The target was a MarR family transcriptional regulator from Hyphomicrobiales, possibly only one domain of it: MPRHLDPDTFGFIIGDLSRLMRAEMERRIAQAGLSVTPAEGRTLANIARIGCVRQNVLAERMGLEAMTLSTYLDRLEARGLVSRKPDPADRRAKLVDLTPAADAVLDHVRRISEQLRADLSRGMPQARWGQLLEELKQIRADLAAMRSQAGDRPA
The binder was a 90-residue minibinder, which began as: SSDEEEDLILLLFLLMMKAFLKAMLREVEREIARKNARWKKARAEGDDDGAEEAEAELDRLLELAEEIHDMIFEVEDFIDEVMADMRRRH

Structure prediction before any mutation:
């Protein structure tokens, strides 16, 4: 690490937290004996958050290569947790959605996620945790707005 | 200064590492595609043992792909912080 880099910039802290939270969730999911891998659970959670979605859009939203997501979806479909149908508007595209069987897996993942949040917040008053969350939400909204205005918006 | 030179050397190293990791990811993804085709064939033929073996191999490859993907994001975050720090000095 270069001598002149601040190790605790906002960017470094957010990146570290993202990596650490993902690693801890993966550990807890593996310990819980769920029927899905952590990556498959994350895939299900993203489909749940977005709703019925084109497969290529899901890959972009998850930051995954198309083949990697397609492989996860093949396996999830074989287990009956997702379904895929041709998009009526473009038969070359596939729409991805959850099946009812995914509900139990997602409920378990949500319980694990809530326990992690509870563990993280144990050392501070609930009001302070709530304030921190609201500030982070505002930063997220501001950053999203900055990126939307800086993106490829038609003139 | 020598600190600026060290920062530039670190940045170059990180960019090369990113390129290398992206190339590795593409190779792993090619292997995933081959094993997924084998998995689908075993399932279509009713070869339950062959399907389980292919699935285990796919598990390892998918884990590797995800690890490489995570390393790429960590390298990208580091590059961004190095570049931001260099801009603050100017």
């Amino acid at each position: 690490m270069p001598r002149h880099l601040d190790p605790d910039t906002f960017g470094f802290i957010i990146g570290d937290l993202s990596r650490l939270m993902r690693a801890e969730m993966e550990r807890r999911i593996a310990q819980a004996g769920l029927s899905v891998t952590p990556a498959e659970g994350r895939t299900l959670a993203n489909i749940a958050r977005i709703g019925c979605v084109r497969q290529n859009v899901l890959a972009e939203r998850m930051g995954l290569e198309a083949m990697t997501l397609s492989t996860y979806l093949d396996r999830l479909e074989a287990r009956g947790l997702v379904s895929r149908k041709p998009d009526p508007a473009d038969r070359r595209a596939k729409l991805v959605d959850l099946t009812p069987a995914a509900d139990a897996v997602l409920d378990h993942v949500r319980r694990i996620s809530e326990q992690l949040r509870a563990d993280l917040s144990r050392g501070m008053p609930q009001a302070r945790w709530g304030q921190l969350l609201e500030e982070l939400k505002q930063i997220r909204a501001d950053l999203a707005a900055m990126r939307s205005q800086a993106g490829d918006r038609p003139a | 200064s020598s600190d600026e030179e060290e920062d530039l050397i670190l940045l170059l190293f990180l960019l090369m590492m990113k390129a290398f990791l992206k190339a590795m990811l593409r190779e792993v993804e090619r292997e995933i595609a081959r094993k997924n085709a084998r998995w689908k064939k075993a399932r279509a033929e009713g070869d339950d043992d062959g399907a389980e073996e292919a699935e285990a191999e796919l598990d390892r490859l998918l884990e590797l792909a995800e690890e490489i993907h995570d390393m790429i994001f960590e390298v990208e975050d580091f590059i961004d912080e190095v570049m931001a720090d260099m801009r603050r000095r100017h």

MarR family proteins are bacterial regulators that typically bind DNA as dimers. Every structure and every outcome described here was computed from models and interface scores; none was measured in an experiment.

The site on the target combined a greasy surface with a strongly basic one. F12, M67, T71 and Y72 offered nonpolar or partly nonpolar surface, while R19, R22, R42 and R75 supplied positive charge. Loop residues M1 to L5 lay at one edge, and E65 was an acidic spot beside M67. The binder met this site with two helices. On helix 1, I32 and A33 packed against T71 and M67, W39 covered D74, R75 and A78, and K40 paired with D74. On helix 2, the acids E55, D59, E66, D70 and E74 faced the target's arginines, L62 rested on T71 and Y72, and F78 lay against F12. One feature looked uncomfortable: the binder's E29 sat close to the target's E65, two negative charges side by side, although E29 also hydrogen-bonded to T68.

Trial 1 combined D7P, E29Y and E74L, and the combination was predicted to be harmful, so the starting design was kept. D7 had no steady contact with the target, E29 packed on E65, and E74 held a salt bridge to R19. No trustworthy placement of the variant on the target was obtained, so its new contacts are unknown. Losing the negative charge opposite R19 may have contributed, but the three replacements cannot be separated.

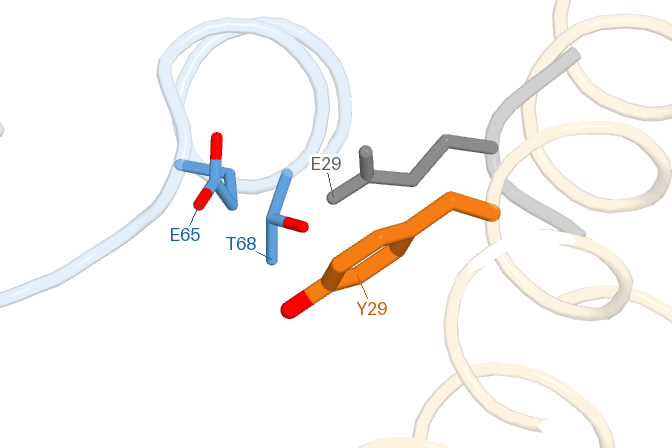
The replacement E29Y with target residues E65 and T68; the old side chain is gray, the new one orange and the target's residues blue. Dashes in these pictures mark polar contacts in a single prediction; the discussion ignores those that don't recur across predictions.

Trial 2 brought in L62E, E66D and D85E together. The predicted effect was negative, and the best design so far stayed unchanged. L62 had packed on T71 and Y72, E66 had bridged R22 and R42 and hydrogen-bonded to Y72, and D85 had made only slight contact with H4 and L5. Again the variant had no reliable modelled position. Since E66D and D85E both kept their negative charge, the sharpest chemical change was a charged side chain at 62 in place of a nonpolar one, a plausible but unproven cause.

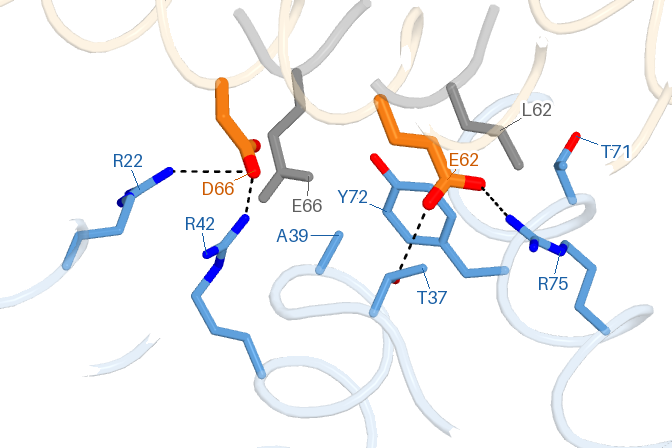
The replacements E66D and L62E with target residues R22, T37, A39, R42, T71, Y72 and R75.

Trial 3 made two replacements, R43Y and L58H. The variant ranked lower than the best design so far and was dropped. Both original residues sat at the fringe of the contact: R43 brushed A78, and L58 lightly touched T71 and R75. The modelled complex was too uncertain to show what Y43 or H58 did instead. The contacts therefore do not explain the loss, nor say which replacement mattered more.

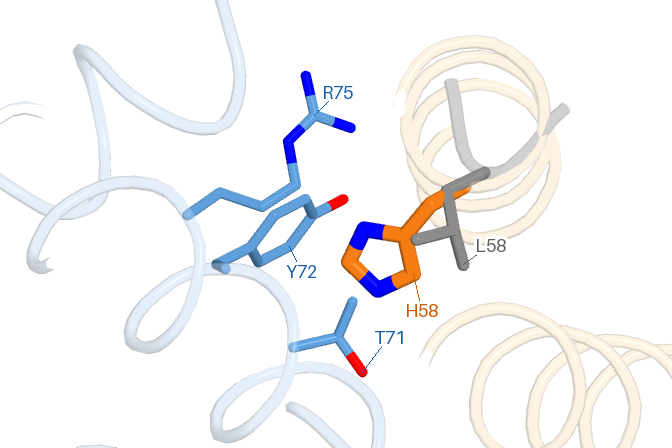
The replacement L58H, laid onto the pose of the design it was made from, with target residues T71, Y72 and R75.

Trial 4 tested E55D alone, and predicted affinity was essentially unchanged, so E55 was retained. E55 had packed on R75 and formed salt bridges with R75 and R79. The shorter D55 kept the bridge to R75 but lost the one to R79. Both side chains carry the same negative charge, which probably explains why so little changed.

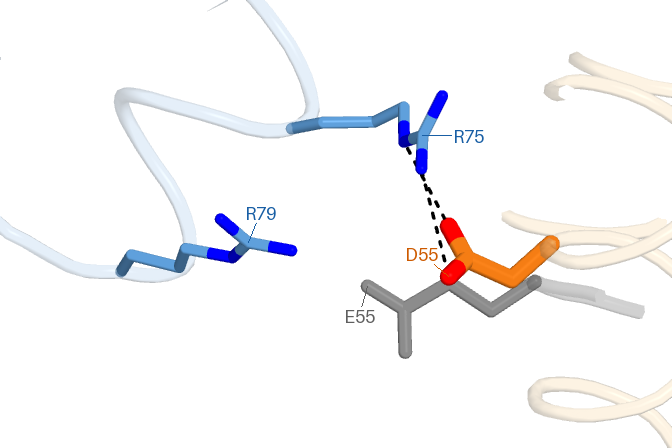
The replacement E55D with target residues R75 and R79.

Trial 5 was a single replacement, F73S. It was predicted to be helpful and was carried forward. F73 had been a large nonpolar side chain with no steady target contact; S73 hydrogen-bonded to R19. Nearby, D77 now packed on F12 and formed a salt bridge with R19. There were costs, because E55 lost its firm contacts with R75 and E66 lost its bridge to R22. A small polar residue probably suited the neighborhood of a charged arginine better than an aromatic ring with nothing to pack on.

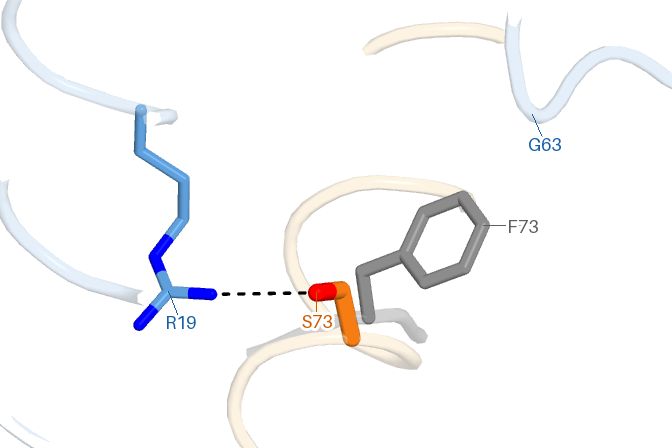
The replacement F73S with target residues R19 and G63.

Trial 6 joined E55D with E74I, now on the background that contained S73. This pair gave a predicted gain, and both replacements were kept. E55 had been left with only a slight touch on R75, and D55 restored a salt bridge there. At 74, isoleucine packed on R19 much as glutamate had. Some contacts elsewhere disappeared, including L25 with E65 and L62 with T68. The recovered charge pair may have helped, but E55D had been neutral on the earlier background, and nothing here separates its share from that of E74I.

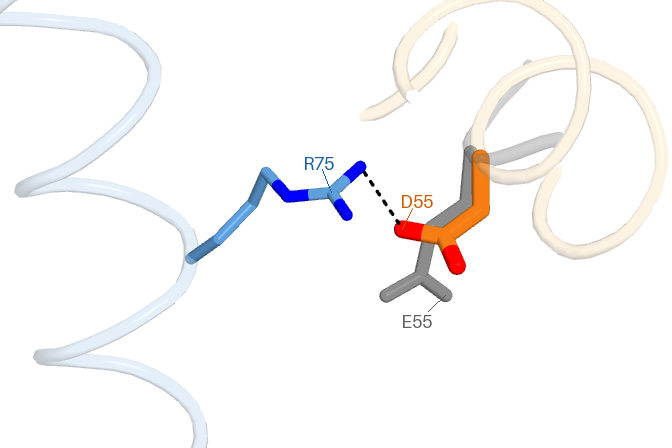
The replacement E55D with target residue R75.

Trial 7 introduced E6K, F78W and E81K. The three together were predicted to be strongly harmful, and none was kept. E6 had been lightly touching P2, F78 packed on L5 and F12, and E81 packed on T9 and F12 with a hydrogen bond to T9. The new complex could not be placed with any confidence. Two of the replacements reversed a charge, and K6 would have lain near the target's R3, where like charges repel; that is a possible reason, though F78W could equally have been at fault.

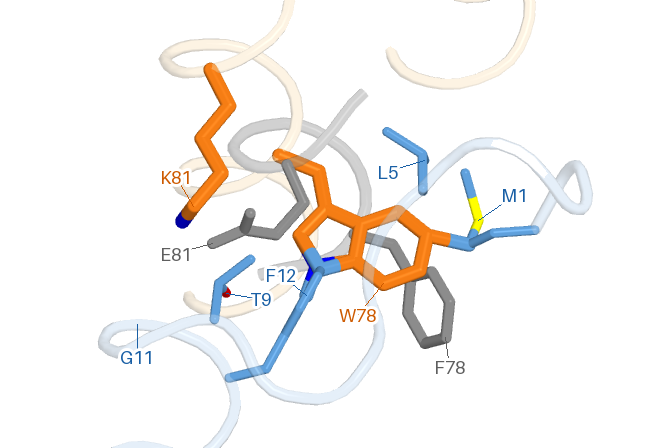
The replacements F78W and E81K with target residues M1, L5, T9, G11 and F12.

Trial 8 paired L10W with V82L, and predicted affinity increased. Both replacements entered the best design so far. L10 had packed on P2 alone, while W10 covered both M1 and P2. L82 touched P2 and L5 only lightly, little different from V82. E6 gained a side-chain hydrogen bond to the backbone of R3, and R89 gained one to H4, while F78 gave up its packing on L5. The broader nonpolar surface of tryptophan is the likeliest contributor, though the two replacements were never tested apart.

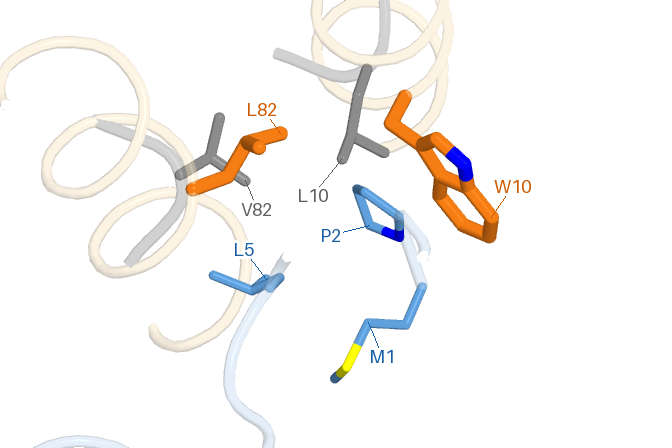
The replacements L10W and V82L with target residues M1, P2 and L5.

Trial 9 changed one residue, W39L, and the predicted loss was large. W39 stayed. This tryptophan had packed on D74, R75 and A78, whereas L39 made no steady contact with the target at all. E6 also lost its packing on P2 and its hydrogen bond to R3, and N36 no longer packed on T71. With only one replacement made, the lesson is clean: leucine was probably too small to cover the surface that tryptophan had filled.

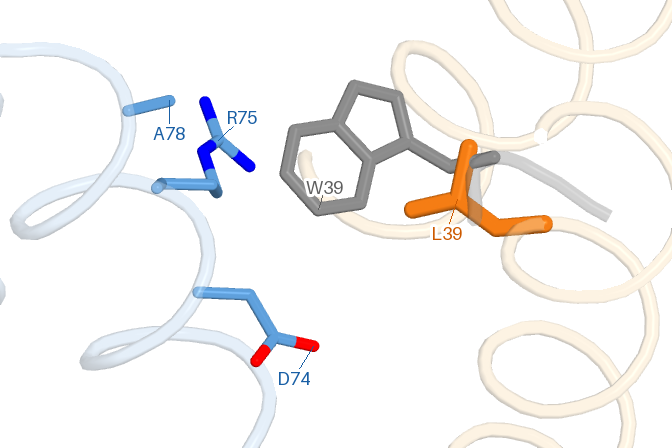
The replacement W39L with target residues D74, R75 and A78.

Trial 10 examined F78Y, which was predicted to be harmless but no improvement, so F78 remained. Both the phenylalanine and the tyrosine packed on M1 and F12. D85 picked up a hydrogen bond to H4, while E6 lost its bond to the backbone of R3. The aromatic ring was common to both versions, and it probably did most of the work at this position.

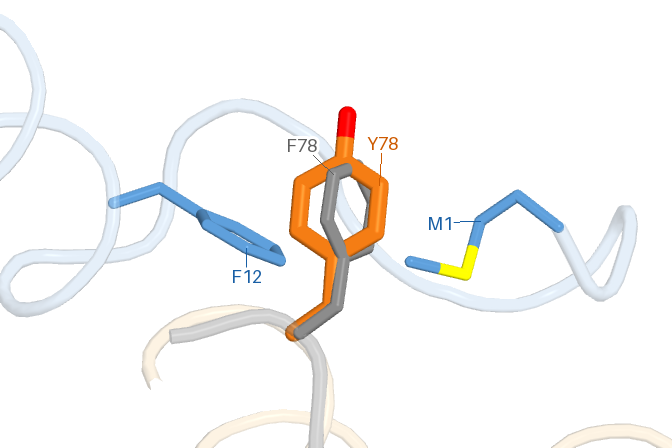
The replacement F78Y with target residues M1 and F12.

Trial 11 combined E6R, W10Y and L62P, and the variant ranked far lower than the best design so far, which was left as it was. E6 had packed on P2 and held R3 through both a salt bridge and a hydrogen bond; R6 had no steady contact. Y10 still packed on M1 and P2, and P62 still packed on Y72. Putting a positive charge near R3 probably hurt, and proline is generally a poor fit within a helix, but the trial could not divide the loss among the three.

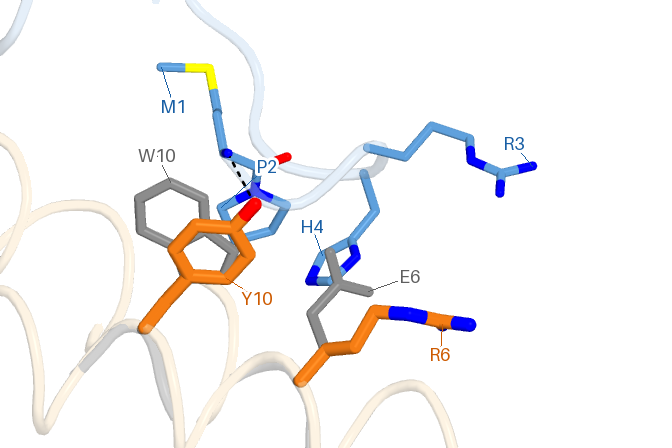
The replacements W10Y and E6R with target residues M1, P2, R3 and H4.

Trial 12 returned to the same helix 2 position with L62F alone. It was predicted to be very harmful, and L62 was kept. The leucine had packed on Y72. The variant could not be confidently docked, so there is no picture of how F62 sat. Both side chains are nonpolar, which makes size the more likely problem: the larger ring may not have fitted.

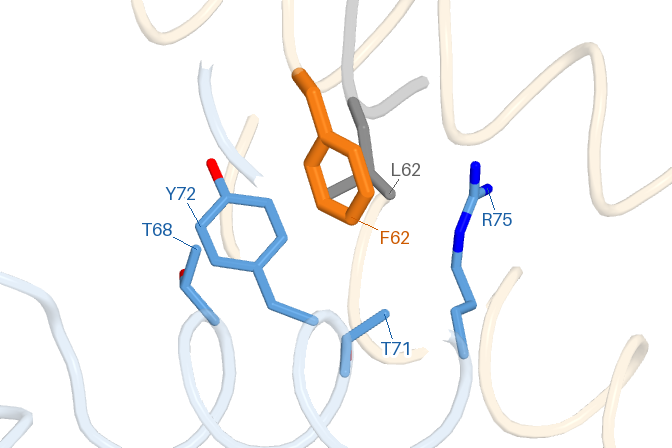
The replacement L62F with target residues T68, T71, Y72 and R75.

Trial 13 tried D77S, and the predicted effect was negative, so D77 was retained. D77 had packed on F12 and formed a salt bridge with R19. S77 only grazed G11 and F12, and E81 lost its packing on T9 as well. Serine carries no charge, so the lost attraction to R19 is the natural explanation.

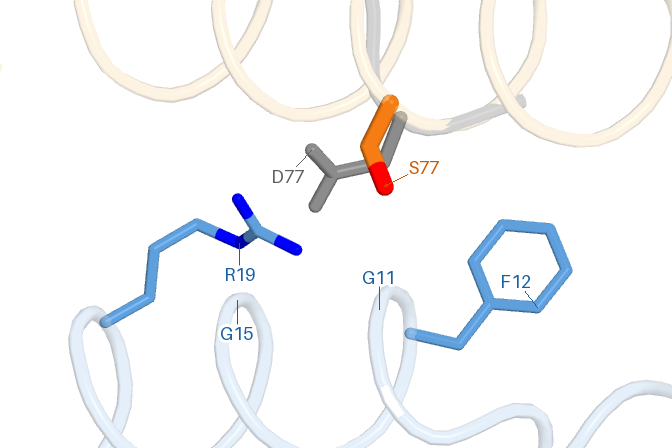
The replacement D77S with target residues G11, F12, G15 and R19.

Trial 14 made E29V and F78M together, and predicted affinity decreased. Neither was carried forward. V29 packed on E65 and M67 and removed the clash of like charges at E65. M78 packed on L5 and F12 but gave up M1. Further away, E6 lost its packing on P2 and its hydrogen bond to R3. Since E29V looked reasonable by its contacts, the exchange of an aromatic ring for a flexible chain at 78 is a suspect, but not a proven one.

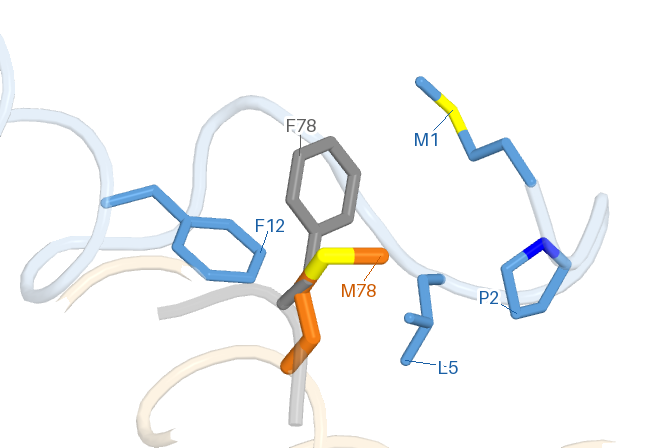
The replacement F78M with target residues M1, P2, L5 and F12.

Trial 15 used E29V again, this time with L8R and E63A. The set was predicted to be helpful, and all three replacements joined the best design so far. Neither position 8 nor position 63 had steady target contact before or after. V29 packed on E65 without placing a second negative charge beside it, L25 also came to pack on E65, and H69 formed a hydrogen bond with it. Relief of that repulsion is a reasonable inference, although L8R and E63A may have acted in ways the contacts do not show.

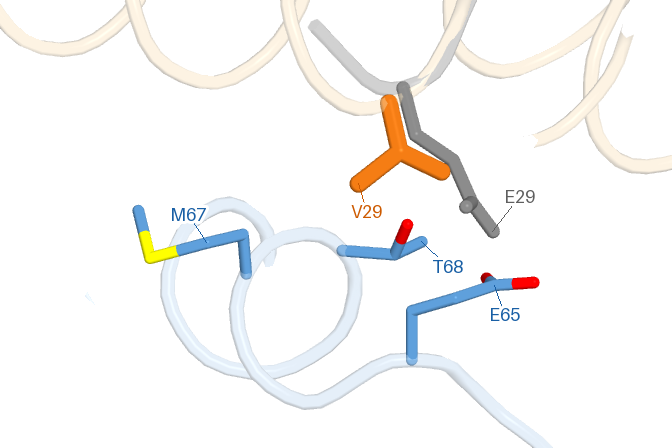
The replacement E29V with target residues E65, M67 and T68.

Trial 16 combined E66D and D85Q, and the variant ranked level with the best design so far, which was not changed. D66 kept the salt bridge to R42 and, like E66, remained near the target's E26. Q85 packed on L5 just as D85 had. The unchanged charge at 66 and the unchanged packing at 85 fit the flat result.

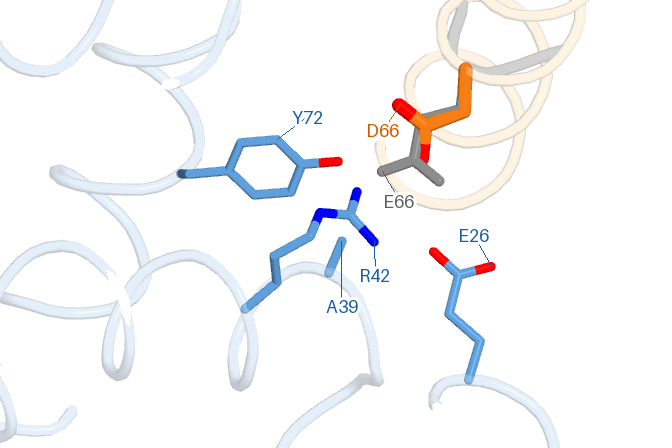
The replacement E66D with target residues E26, A39, R42 and Y72.

Trial 17 put F78Y together with D85Q. No meaningful predicted gain or loss followed, and F78 and D85 both stayed. Y78 packed on M1, L5 and F12, and Q85 again packed on L5. E81 regained packing on T9, while R89 lost its hydrogen bond to H4. Keeping an aromatic ring at 78 again seemed to be enough.

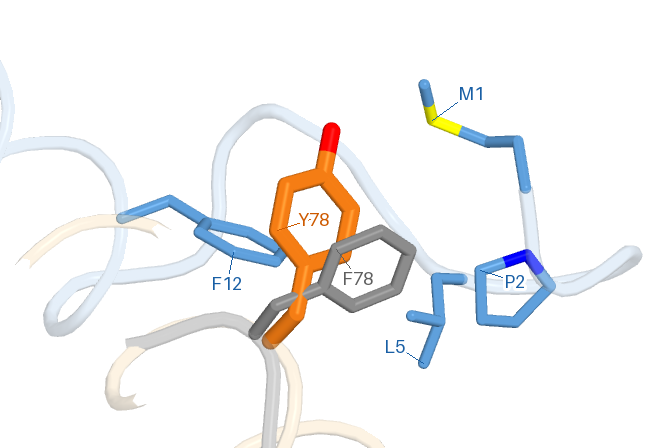
The replacement F78Y with target residues M1, P2, L5 and F12.

Trial 18 replaced two neighbors, S73M and I74F. The pair was predicted to be harmful, and S73 and I74 were retained. S73 had hydrogen-bonded to R19, but M73 barely met it. F74 still packed on R19, as I74 had. H69 also lost its hydrogen bond to E65. The missing polar contact at 73 is the clearest change, though the effect of I74F cannot be excluded.

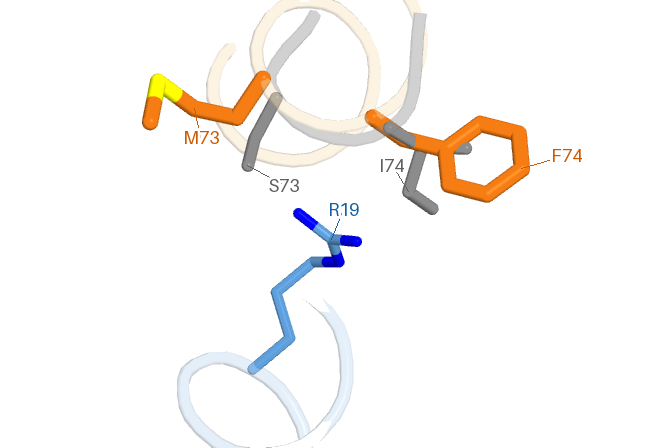
The replacements I74F and S73M with target residue R19.

The best design overall was therefore the one reached in trial 15, predicted to be far better than the starting design: SSDEEEDRIWLLFLLMMKAFLKAMLREVVREIARKNARWKKARAEGDDDGAEEADAELDRLLALAEEIHDMISIVEDFIDELMADMRRRH

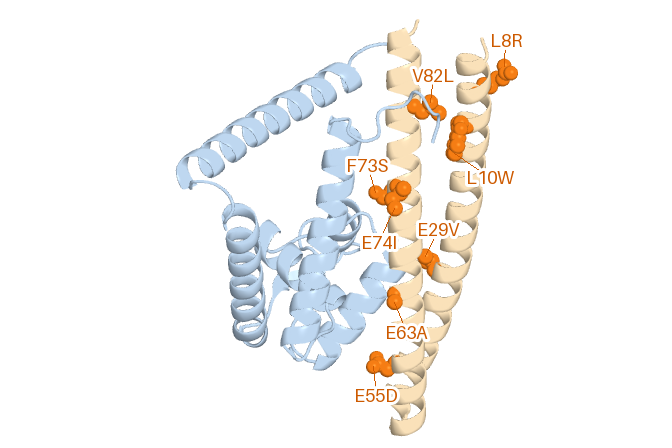
The whole final complex, with the target in pale blue, the binder in pale orange, and the side chains that differ from the start as orange spheres.

Taken together, the predictions favored a binder that matched each part of this target with its own kind of side chain. The firmest lessons came from single replacements. Position 39 favored tryptophan, which covered D74, R75 and A78; leucine was much too little. Position 62 favored leucine against T71 and Y72; phenylalanine was strongly disfavored, and glutamate and proline appeared only in losing combinations. Around R19, the predictions favored aspartate at 77 and serine at 73 over serine and phenylalanine respectively.

Negative charge suited the arginines. At 55, aspartate and glutamate were about equal when compared directly, and at 66 aspartate was tolerated alongside D85Q. D59 and D70, never varied, also paired with R75 and R22. An acid at 6 faced R3, and both attempts to put a positive charge there belonged to strongly losing sets.

The nonpolar edge favored an aromatic ring at 78, where phenylalanine and tyrosine ranked alike, while tryptophan and methionine appeared only in losing combinations. Tryptophan at 10 looked favorable against M1 and P2, but it arrived with V82L. Isoleucine at 74 likewise arrived with E55D.

Beside E65, the predictions leaned toward a small nonpolar residue such as V29 rather than another acid, with the caution that E29V appeared in one losing pair as well as one winning set. The main things to avoid were positive charge near R3, loss of negative charge near R19, and a side chain of the wrong size at 39 or 62.